Q: The target is a DUF190 domain-containing protein: MEVTVFLAVREDKGNEMIERLLKSGLASFAYLIHNVRAFHRGREEEGRSIMIFETDWILLGKCLTEVKKISKEVNILAILETRGIRFLRDTFGMR

The starting antibody Fv is: VH: QVQLQESGPGLVAPSQSLSITCTVSGFSLTSFGVNWVRQPPGKGLEWLGMILLNGETYYNSALKSRLSISKDNSKSQVFLKMNSLHTDDTARYYCARLDQSEMDYWGQGTTVTVSS VL: DIVLTQSPASLSASVGETVTITCRASGNVYTVFAWYQQKQGKSPQLLVYYDDELADGVPSRFSGSGSGTQYSLKINSLQPDDFGSYYCQHYYSGRFTFGGGTKLEIK

Co-folded model of the target and the binder:
């Protein structure tokens, strides 16, 4: 079961987190979106990025553990089953 | 209180099929997967397969042609079926809860003897 | 498929000794390891998950370590209750694999 994970992370740590997940084989792909405006309890927070990656549900706990070893400033925004994307790959030959 | 309990036939003749039921309590089959693992007498653990929370199944490649795993979420039951039994299939059969990458709770297991 | 080689297959040790059990996966396609203890006549119990995290209630004299394709379980200051069998397990691409096991016996 594939899942897509959306995290808010420190901008200065995002590349290290992605390298850790991809090199270890814990994630199949990752995106890092910089220059986001982040607000928490009415205050704008600086130095945040959105990290998006796909992994096996079985590996999800290990992924989050490895990310948190690099920085504990991690907010889980969403964890979504990737069923729709898998359907397109199987039905329309997309990879 | 998480519990798993296997129920199987005990003695089965060769060439017949094995059916084992794993009844779970203290958690939902829509939130956790379940593994099947066997252990022949005096030997090590062998992973047979699993069913994930969404109903996807995965099998040991050497046994895949003989195995079927299914579940009934509303009855809190997971089912193992193995066809074309050999005496080498004599083992203790376990079900274990899958919490992502770990098998954190195990049943007591049920012994199945394949003998003529 | 991945072959998981566990060593030693058997080990005799005395109470108070420190022992190490190793587990090696074939190839470079490893993602996560776990360790299980099985006492005589009992079901297996989880000891270590995510390579090196202790399961709840496991004494700190147990430790997991390693990376890539090679992992170890270390048991410091063996207690009488620690004797039994130990199994490593890895996961890759929809499949779990157990090591062959290590039988730890009192000397």
């Amino acid at each position: 079961m594939e899942v897509t994970v959306f995290l808010a992370v420190r901008e200065d740590k995002g590349n290290e987190m992605i390298e850790r997940l991809l090199k270890s084989g814990l994630a199949s792909f990752a995106y890092l979106i910089h220059n986001v405006r982040a607000f928490h309890r009415g205050r704008e927070e600086e130095g945040r990025s959105i990290m998006i990656f796909e992994t096996d549900w079985i590996l999800l706990g290990k992924c989050l553990t490895e990310v948190k070893k690099i920085s504990k400033e991690v907010n889980i925004l969403a964890i979504l089953e990737t069923r729709g994307i898998r359907f397109l790959r199987d039905t329309f030959g997309m990879r | 209180q998480v519990q798993l309990q296997e129920s199987g036939p005990g003695l089965v003749a060769p060439s017949q099929s094995l059916s084992i039921t794993c009844t779970v309590s203290g958690f939902s089959l829509t939130s956790f997967g379940v593994n099947w693992v066997r252990q022949p007498p005096g030997k090590g653990l062998e992973w047979l397969g699993m069913i994930l929370l969404n109903g996807e199944t995965y099998y040991n490649s050497a046994l895949k042609s003989r195995l079927s795993i299914s579940k009934d979420n509303s009855k809190s039951q997971v089912f193992l079926k193995m066809n074309s039994l050999h005496t080498d299939d004599t083992a203790r059969y376990y079900c274990a809860r899958l919490d992502q990458s770990e098998m954190d709770y195990w049943g007591q297991g049920t012994t199945v003897t394949v003998s003529s | 498929d991945i072959v998981l080689t566990q060593s030693p297959a058997s080990l005799s040790a005395s109470v108070g000794e420190t022992v190490t059990i190793t587990c090696r996966a074939s190839g470079n396609v490893y993602t996560v390891f776990a360790w299980y203890q099985q006492k005589q006549g009992k079901s297996p119990q989880l000891l270590v998950y995510y390579d090196d995290e202790l399961a709840d209630g496991v004494p700190s004299r147990f430790s997991g370590s390693g990376s890539g394709t090679q992992y170890s379980l270390k048991i410091n200051s063996l207690q009488p209750d620690d004797f039994g069998s130990y199994y490593c397990q890895h996961y890759y691409s929809g499949r779990f694999t157990f090591g062959g096991g290590t039988k730890l016996e009192i000397k």

A: All structures and binding effects here are computed predictions, not measurements.

Q: With each chain numbered sequentially, H: and L: marking the antibody's heavy and light chains, and target residues unprefixed, what does F to M at position L:33 do?

A: L:F33, in CDR-L1, has no stable target contact. Predicted affinity is about unchanged, so the start remains the running best. Methionine makes no lasting contact either, which probably explains it.

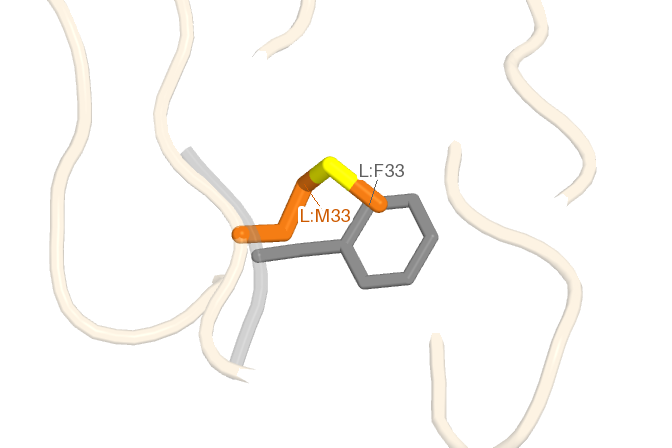
F to M at position L:33, old side chain gray and new orange, with no target residue (blue elsewhere) near enough to draw. These views use one predicted model apiece and draw its polar contacts as dashes; the discussion ignores those that don't recur across predictions.

Q: What about L to Q at position H:98 with E to Q at position L:53?

A: H:L98 in CDR-H3 rests against I58, and L:E53 in CDR-L2 grazes T65. The mutant outperforms in silico and becomes the running best. L:Q53 settles against T65, although H:Q98 only brushes I58 and H:E56 loses its salt bridge to R86. A neutral amide may suit the helix at T65, but neither edit can be credited alone.

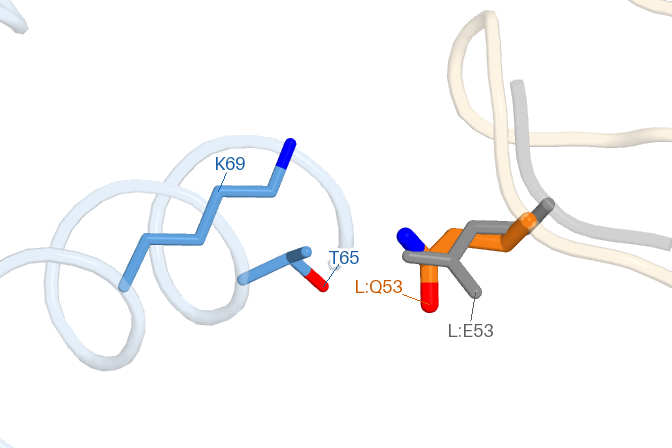
E to Q at position L:53, with T65 and K69.

Q: And E to K at position H:102?

A: This CDR-H3 glutamate makes no persistent target contact. Predicted affinity rises, and the edit is kept. Lysine makes none either, so contacts do not explain the gain; the charge reversal might act at a distance.

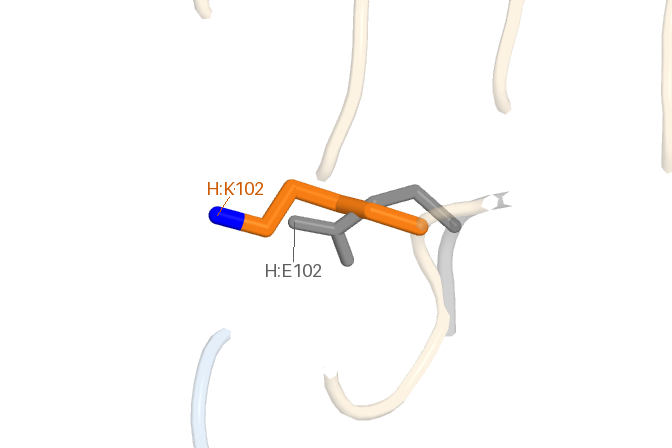
E to K at position H:102, with no target residue in range.

Q: How about E to Q at position H:56, Q to V at position H:100 and Y to V at position L:91?

A: H:E56 in CDR-H2 touches M1 and hydrogen-bonds to its backbone. H:Q100 in CDR-H3 contacts W57, I58 and L60 and bonds to the G61 backbone. L:Y91 in CDR-L3 covers D56, I58 and L59, hydrogen-bonding to D56. This is a far poorer predicted binder and is dropped. It has no reliable placement on the target, possibly because the valines lack the reach and polar groups of their predecessors.

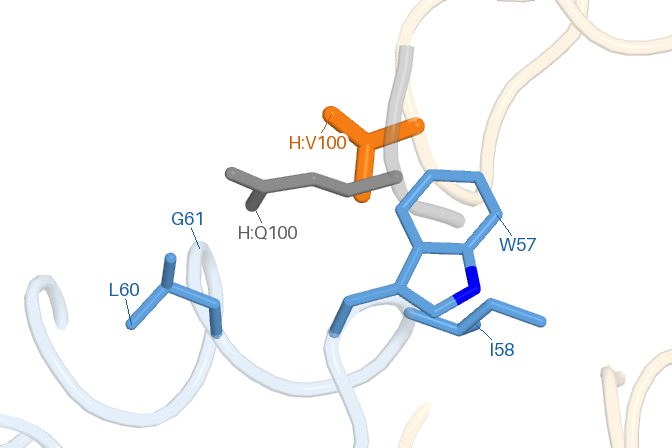
Q to V at position H:100, with W57, I58, L60 and G61.

Q: What follows from L to F at position H:53 and S to K at position L:93?

A: H:L53 in CDR-H2 lies against M1 and W57, while L:S93 in CDR-L3 has no regular partner. Predicted affinity holds about level, and the running best stands. Phenylalanine keeps leucine's partners, and lysine finds none. H:Q100 gains hydrogen bonds to the W57 and L60 backbones, but H:N54 leaves M1 and E81, and H:E56 loses its bond to M1. These shifts may cancel.

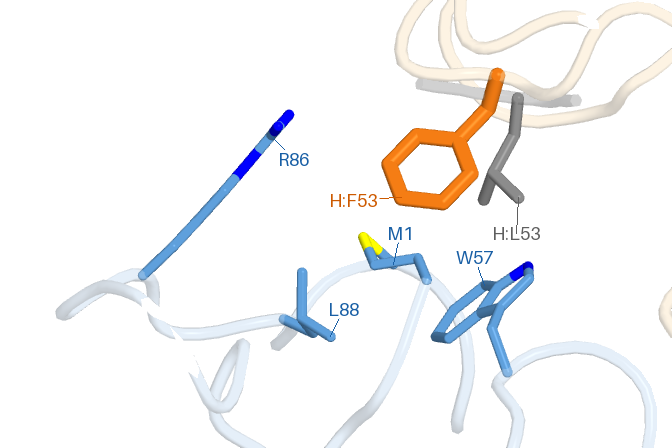
L to F at position H:53, with M1, W57, R86 and L88.

Q: And L to A at position H:53 with Y to F at position L:91?

A: The leucine meets M1 and W57; the tyrosine meets D56, I58 and L59. Predicted affinity falls sharply, so neither edit stays. Alanine loses contact, phenylalanine retains only I58, and H:N54 and H:E56 lose their hydrogen bonds. Both the reduced bulk and the missing hydroxyl could contribute.

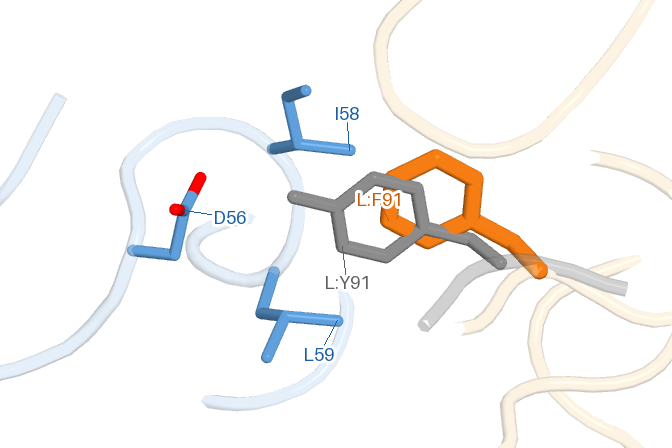
Y to F at position L:91, with D56, I58 and L59.

Q: What of L to I at position H:53, Q to S at position L:53 and Y to I at position L:91?

A: The originals touch M1 and W57, T65, and the D56 patch, respectively. The mutant badly underperforms in silico and is set aside. Its docking is uncertain; losing the tyrosine's ring and hydroxyl is one plausible cause.

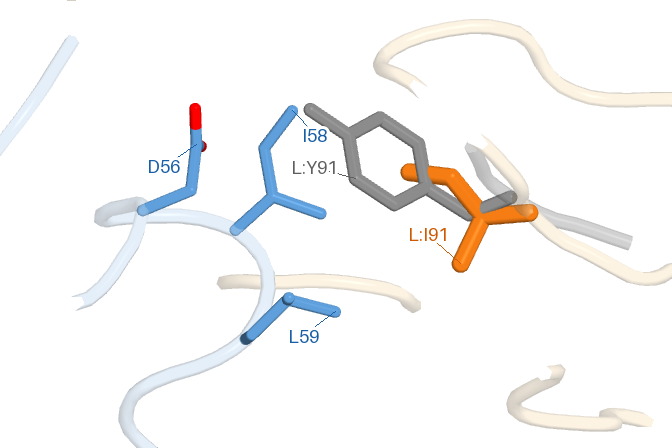
Y to I at position L:91, with D56, I58 and L59.

Q: How do N to P at position H:54, D to E at position L:52 and G to L at position L:94 fare?

A: H:N54 in CDR-H2 touches M1 and hydrogen-bonds to E81, L:D52 in CDR-L2 forms a salt bridge with K69, and L:G94 in CDR-L3 skims D56. Together the edits give a much poorer predicted binder, which is discarded. No dependable pose emerges. Adding proline or replacing glycine may distort the loops.

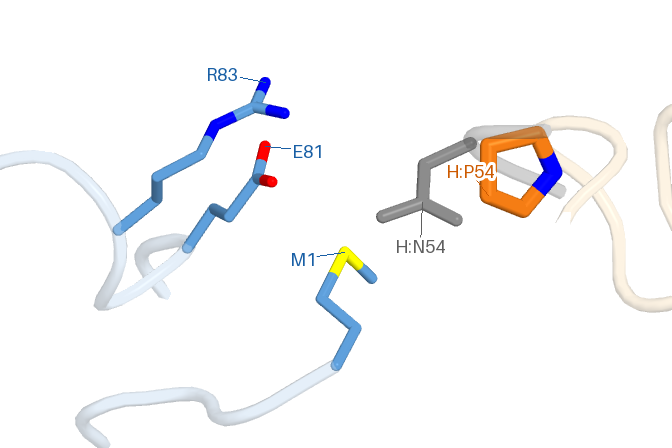
N to P at position H:54, with M1, E81 and R83.

Q: What does D to H at position L:51 do?

A: L:D51 in CDR-L2 forms a salt bridge with K62. Predicted affinity falls, so aspartate stays. Histidine hydrogen-bonds to K62 instead, while H:Q100 loses L60 and H:S101 loses I58. A mostly neutral ring is probably a weaker partner for lysine than a carboxylate.

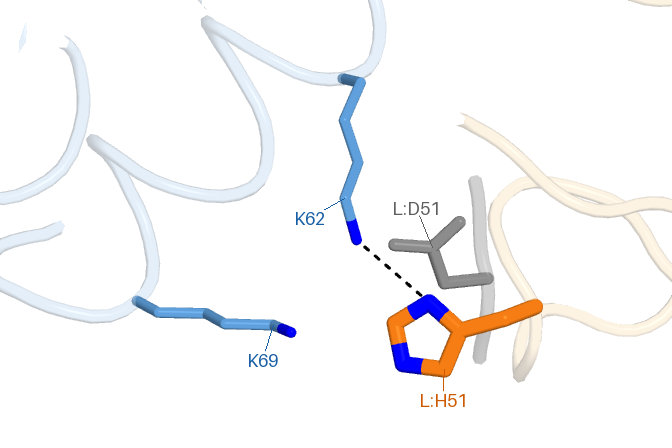
D to H at position L:51, with K62 and K69.

Q: And Y to F at position L:50 with D to V at position L:52?

A: L:Y50 in CDR-L2 lies over G61 and K62, its backbone hydrogen-bonding to K62, and L:D52 pairs with K69. The mutant underperforms heavily in silico and is not kept. Phenylalanine preserves the packing, but the pose shifts and the hydrogen bond and salt bridge disappear. L:V32 also leaves K62, and L:Q53 leaves T65. Removing the charge may unseat the loop, though the lost hydroxyl could matter too.

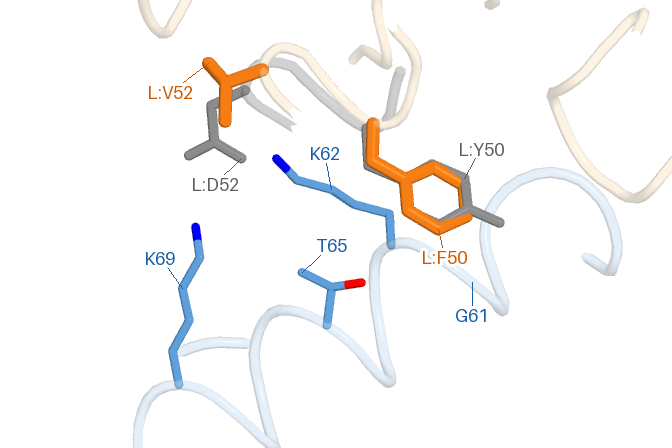
Y to F at position L:50 and D to V at position L:52, with G61, K62, T65 and K69.

Q: What about L to I at position H:52, N to S at position H:54 and Y to I at position L:50?

A: H:L52 in CDR-H2 lightly touches M1 and I58, H:N54 meets M1 and E81, and L:Y50 covers G61 and K62. Predicted affinity falls steeply, leaving the running best in place. The complex cannot be modelled with confidence. Perhaps branched isoleucine fits over G61 less well than a flat ring.

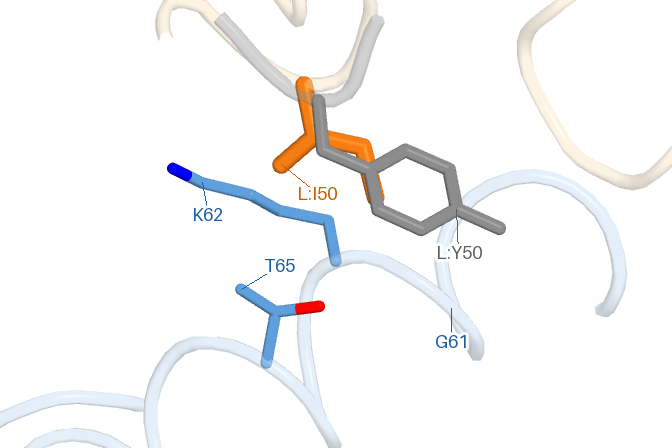
Y to I at position L:50, laid onto the earlier pose, with G61, K62 and T65.

Q: How about V to L at position L:32, Y to F at position L:50 and D to L at position L:51?

A: All three originals engage K62, with L:V32 in CDR-L1 also touching L59 and L:Y50 touching G61. The result is a far poorer predicted binder, and it is dropped. With no trustworthy pose the cause is unclear, but wholly nonpolar replacements probably suit charged K62 poorly.

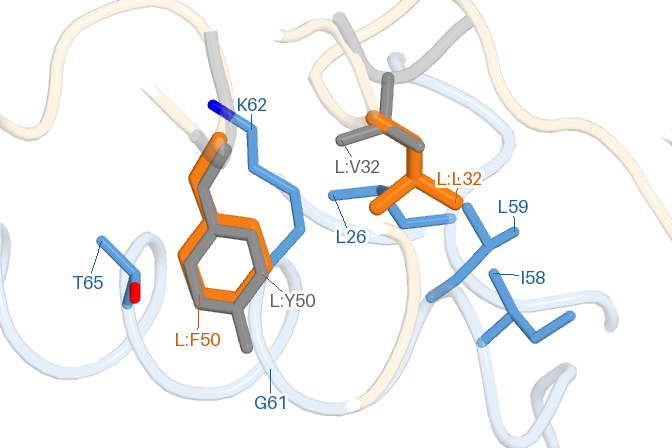
Y to F at position L:50 and V to L at position L:32, laid onto the earlier pose, with target residues including L59, G61 and K62.

Q: And L to V at position H:52 with Y to T at position L:91?

A: H:L52 brushes M1 and I58, and L:Y91 spans D56, I58 and L59. In silico the pair underperforms by a wide margin and is rejected. Valine just grazes M1 and threonine keeps only I58, although H:Y58 gains a hydrogen bond to the M1 backbone. Threonine has a hydroxyl but is probably too short to reach D56.

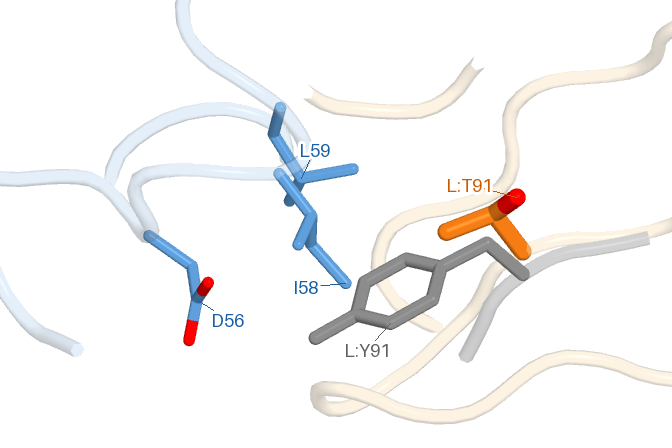
Y to T at position L:91, with D56, I58 and L59.

Q: What comes of E to M at position H:56, S to Y at position H:101 and D to E at position L:52?

A: H:E56 bonds to M1, and L:D52 pairs with K69. H:S101 in CDR-H3 nestles against I58, hydrogen-bonding backbone to backbone. Predicted affinity falls greatly, and none of the edits is kept. The placement is unreliable; tyrosine may be too bulky for that close approach.

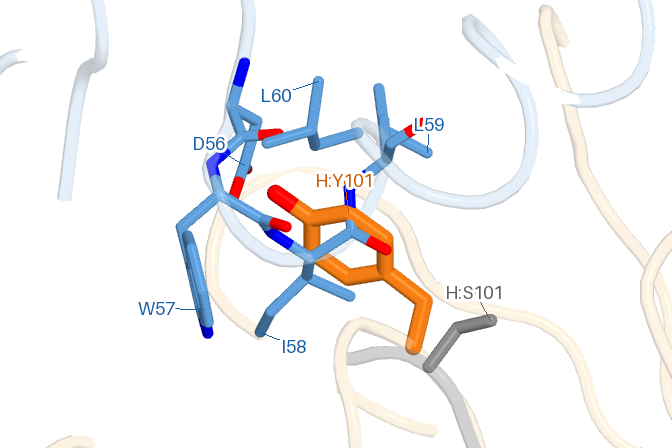
S to Y at position H:101, laid onto the earlier pose, with D56 through L60.

Q: What about N to F at position H:54, Y to I at position L:50 and Y to R at position L:91?

A: The originals meet M1 and E81, G61 and K62, and the D56 patch, respectively. This mutant is a much poorer predicted binder, so the running best stays. No convincing pose forms. Arginine could in principle pair with D56, but losing both tyrosines likely costs too much packing.

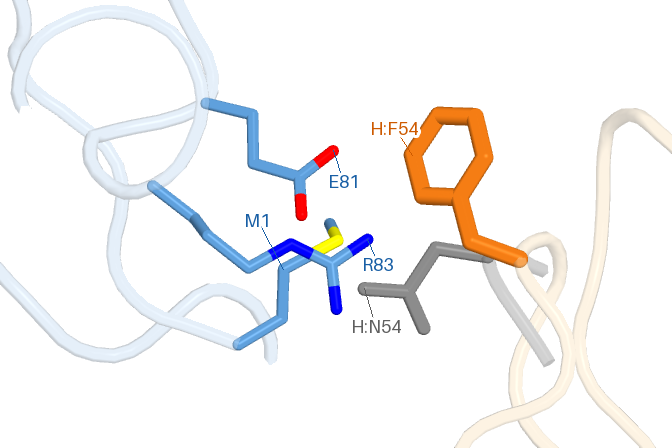
N to F at position H:54, laid onto the earlier pose, with M1, E81 and R83.

Q: And L to F at position H:53, F to M at position L:33 and S to K at position L:93?

A: Of the originals, only H:L53 consistently touches the target, at M1 and W57. Predicted affinity rises, making this the running best. H:F53 keeps those partners, while L:M33 and L:K93 have none. H:Q100 gains bonds to the W57 and L60 backbones, as H:N54 loses its contacts and H:E56 its hydrogen bond. These edits made little difference when split between two earlier mutants. Combined, they also bring L:Y30 against L59, perhaps because methionine lets CDR-L1 settle differently.

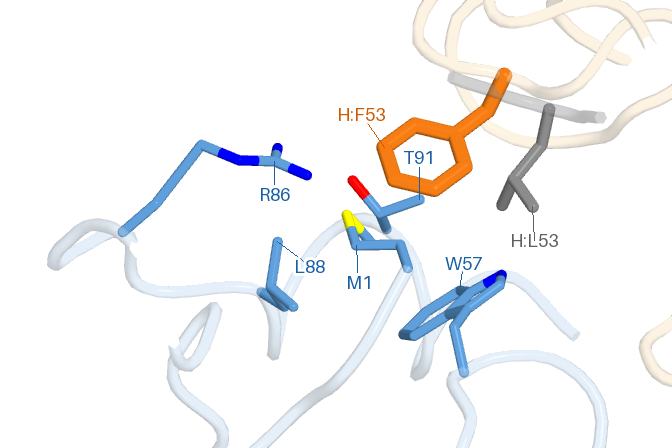
L to F at position H:53, with M1, W57, R86, L88 and T91.

Q: Which design is best overall?

A: That last mutant, a far better predicted binder than the start: VH: QVQLQESGPGLVAPSQSLSITCTVSGFSLTSFGVNWVRQPPGKGLEWLGMILFNGETYYNSALKSRLSISKDNSKSQVFLKMNSLHTDDTARYYCARQDQSKMDYWGQGTTVTVSS VL: DIVLTQSPASLSASVGETVTITCRASGNVYTVMAWYQQKQGKSPQLLVYYDDQLADGVPSRFSGSGSGTQYSLKINSLQPDDFGSYYCQHYYKGRFTFGGGTKLEIK

It carries H:F53, H:Q98, H:K102, L:M33, L:Q53 and L:K93, and its interface is modelled with confidence.

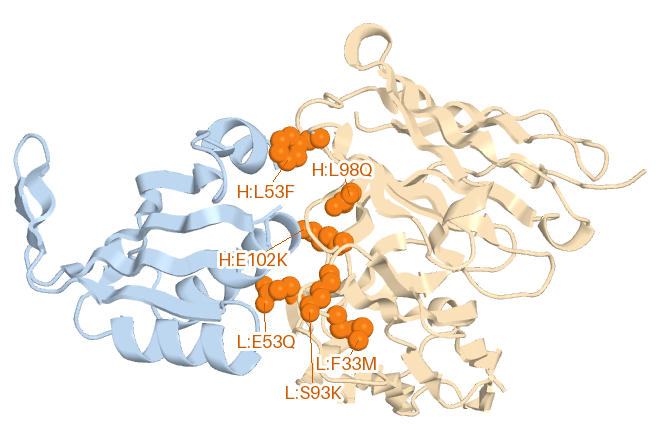
The final complex, target pale blue and binder pale orange, with side chains that differ from the start as orange spheres.

Q: What does this target want from a binder?

A: The predictions favor snug cover of the helix around I58 and L59, supplied by H:M50, L:Y30, L:V32 and L:Y91, whose hydroxyl can also reach D56. They favor glutamine at H:100 to bond with the target backbone, a small residue at H:101, and a large hydrophobic side chain at H:53 against M1 and W57. Farther along the helix, they favor tyrosine at L:50 over G61, glutamine at L:53 against T65, and aspartates at L:51 and L:52 facing K62 and K69.

Avoid replacing L:Y50 or L:Y91, neutralizing those aspartates, or crowding H:101. Among these contact positions only L:51 is changed in isolation, so the other preferences are inferred from combined edits and modelled contacts.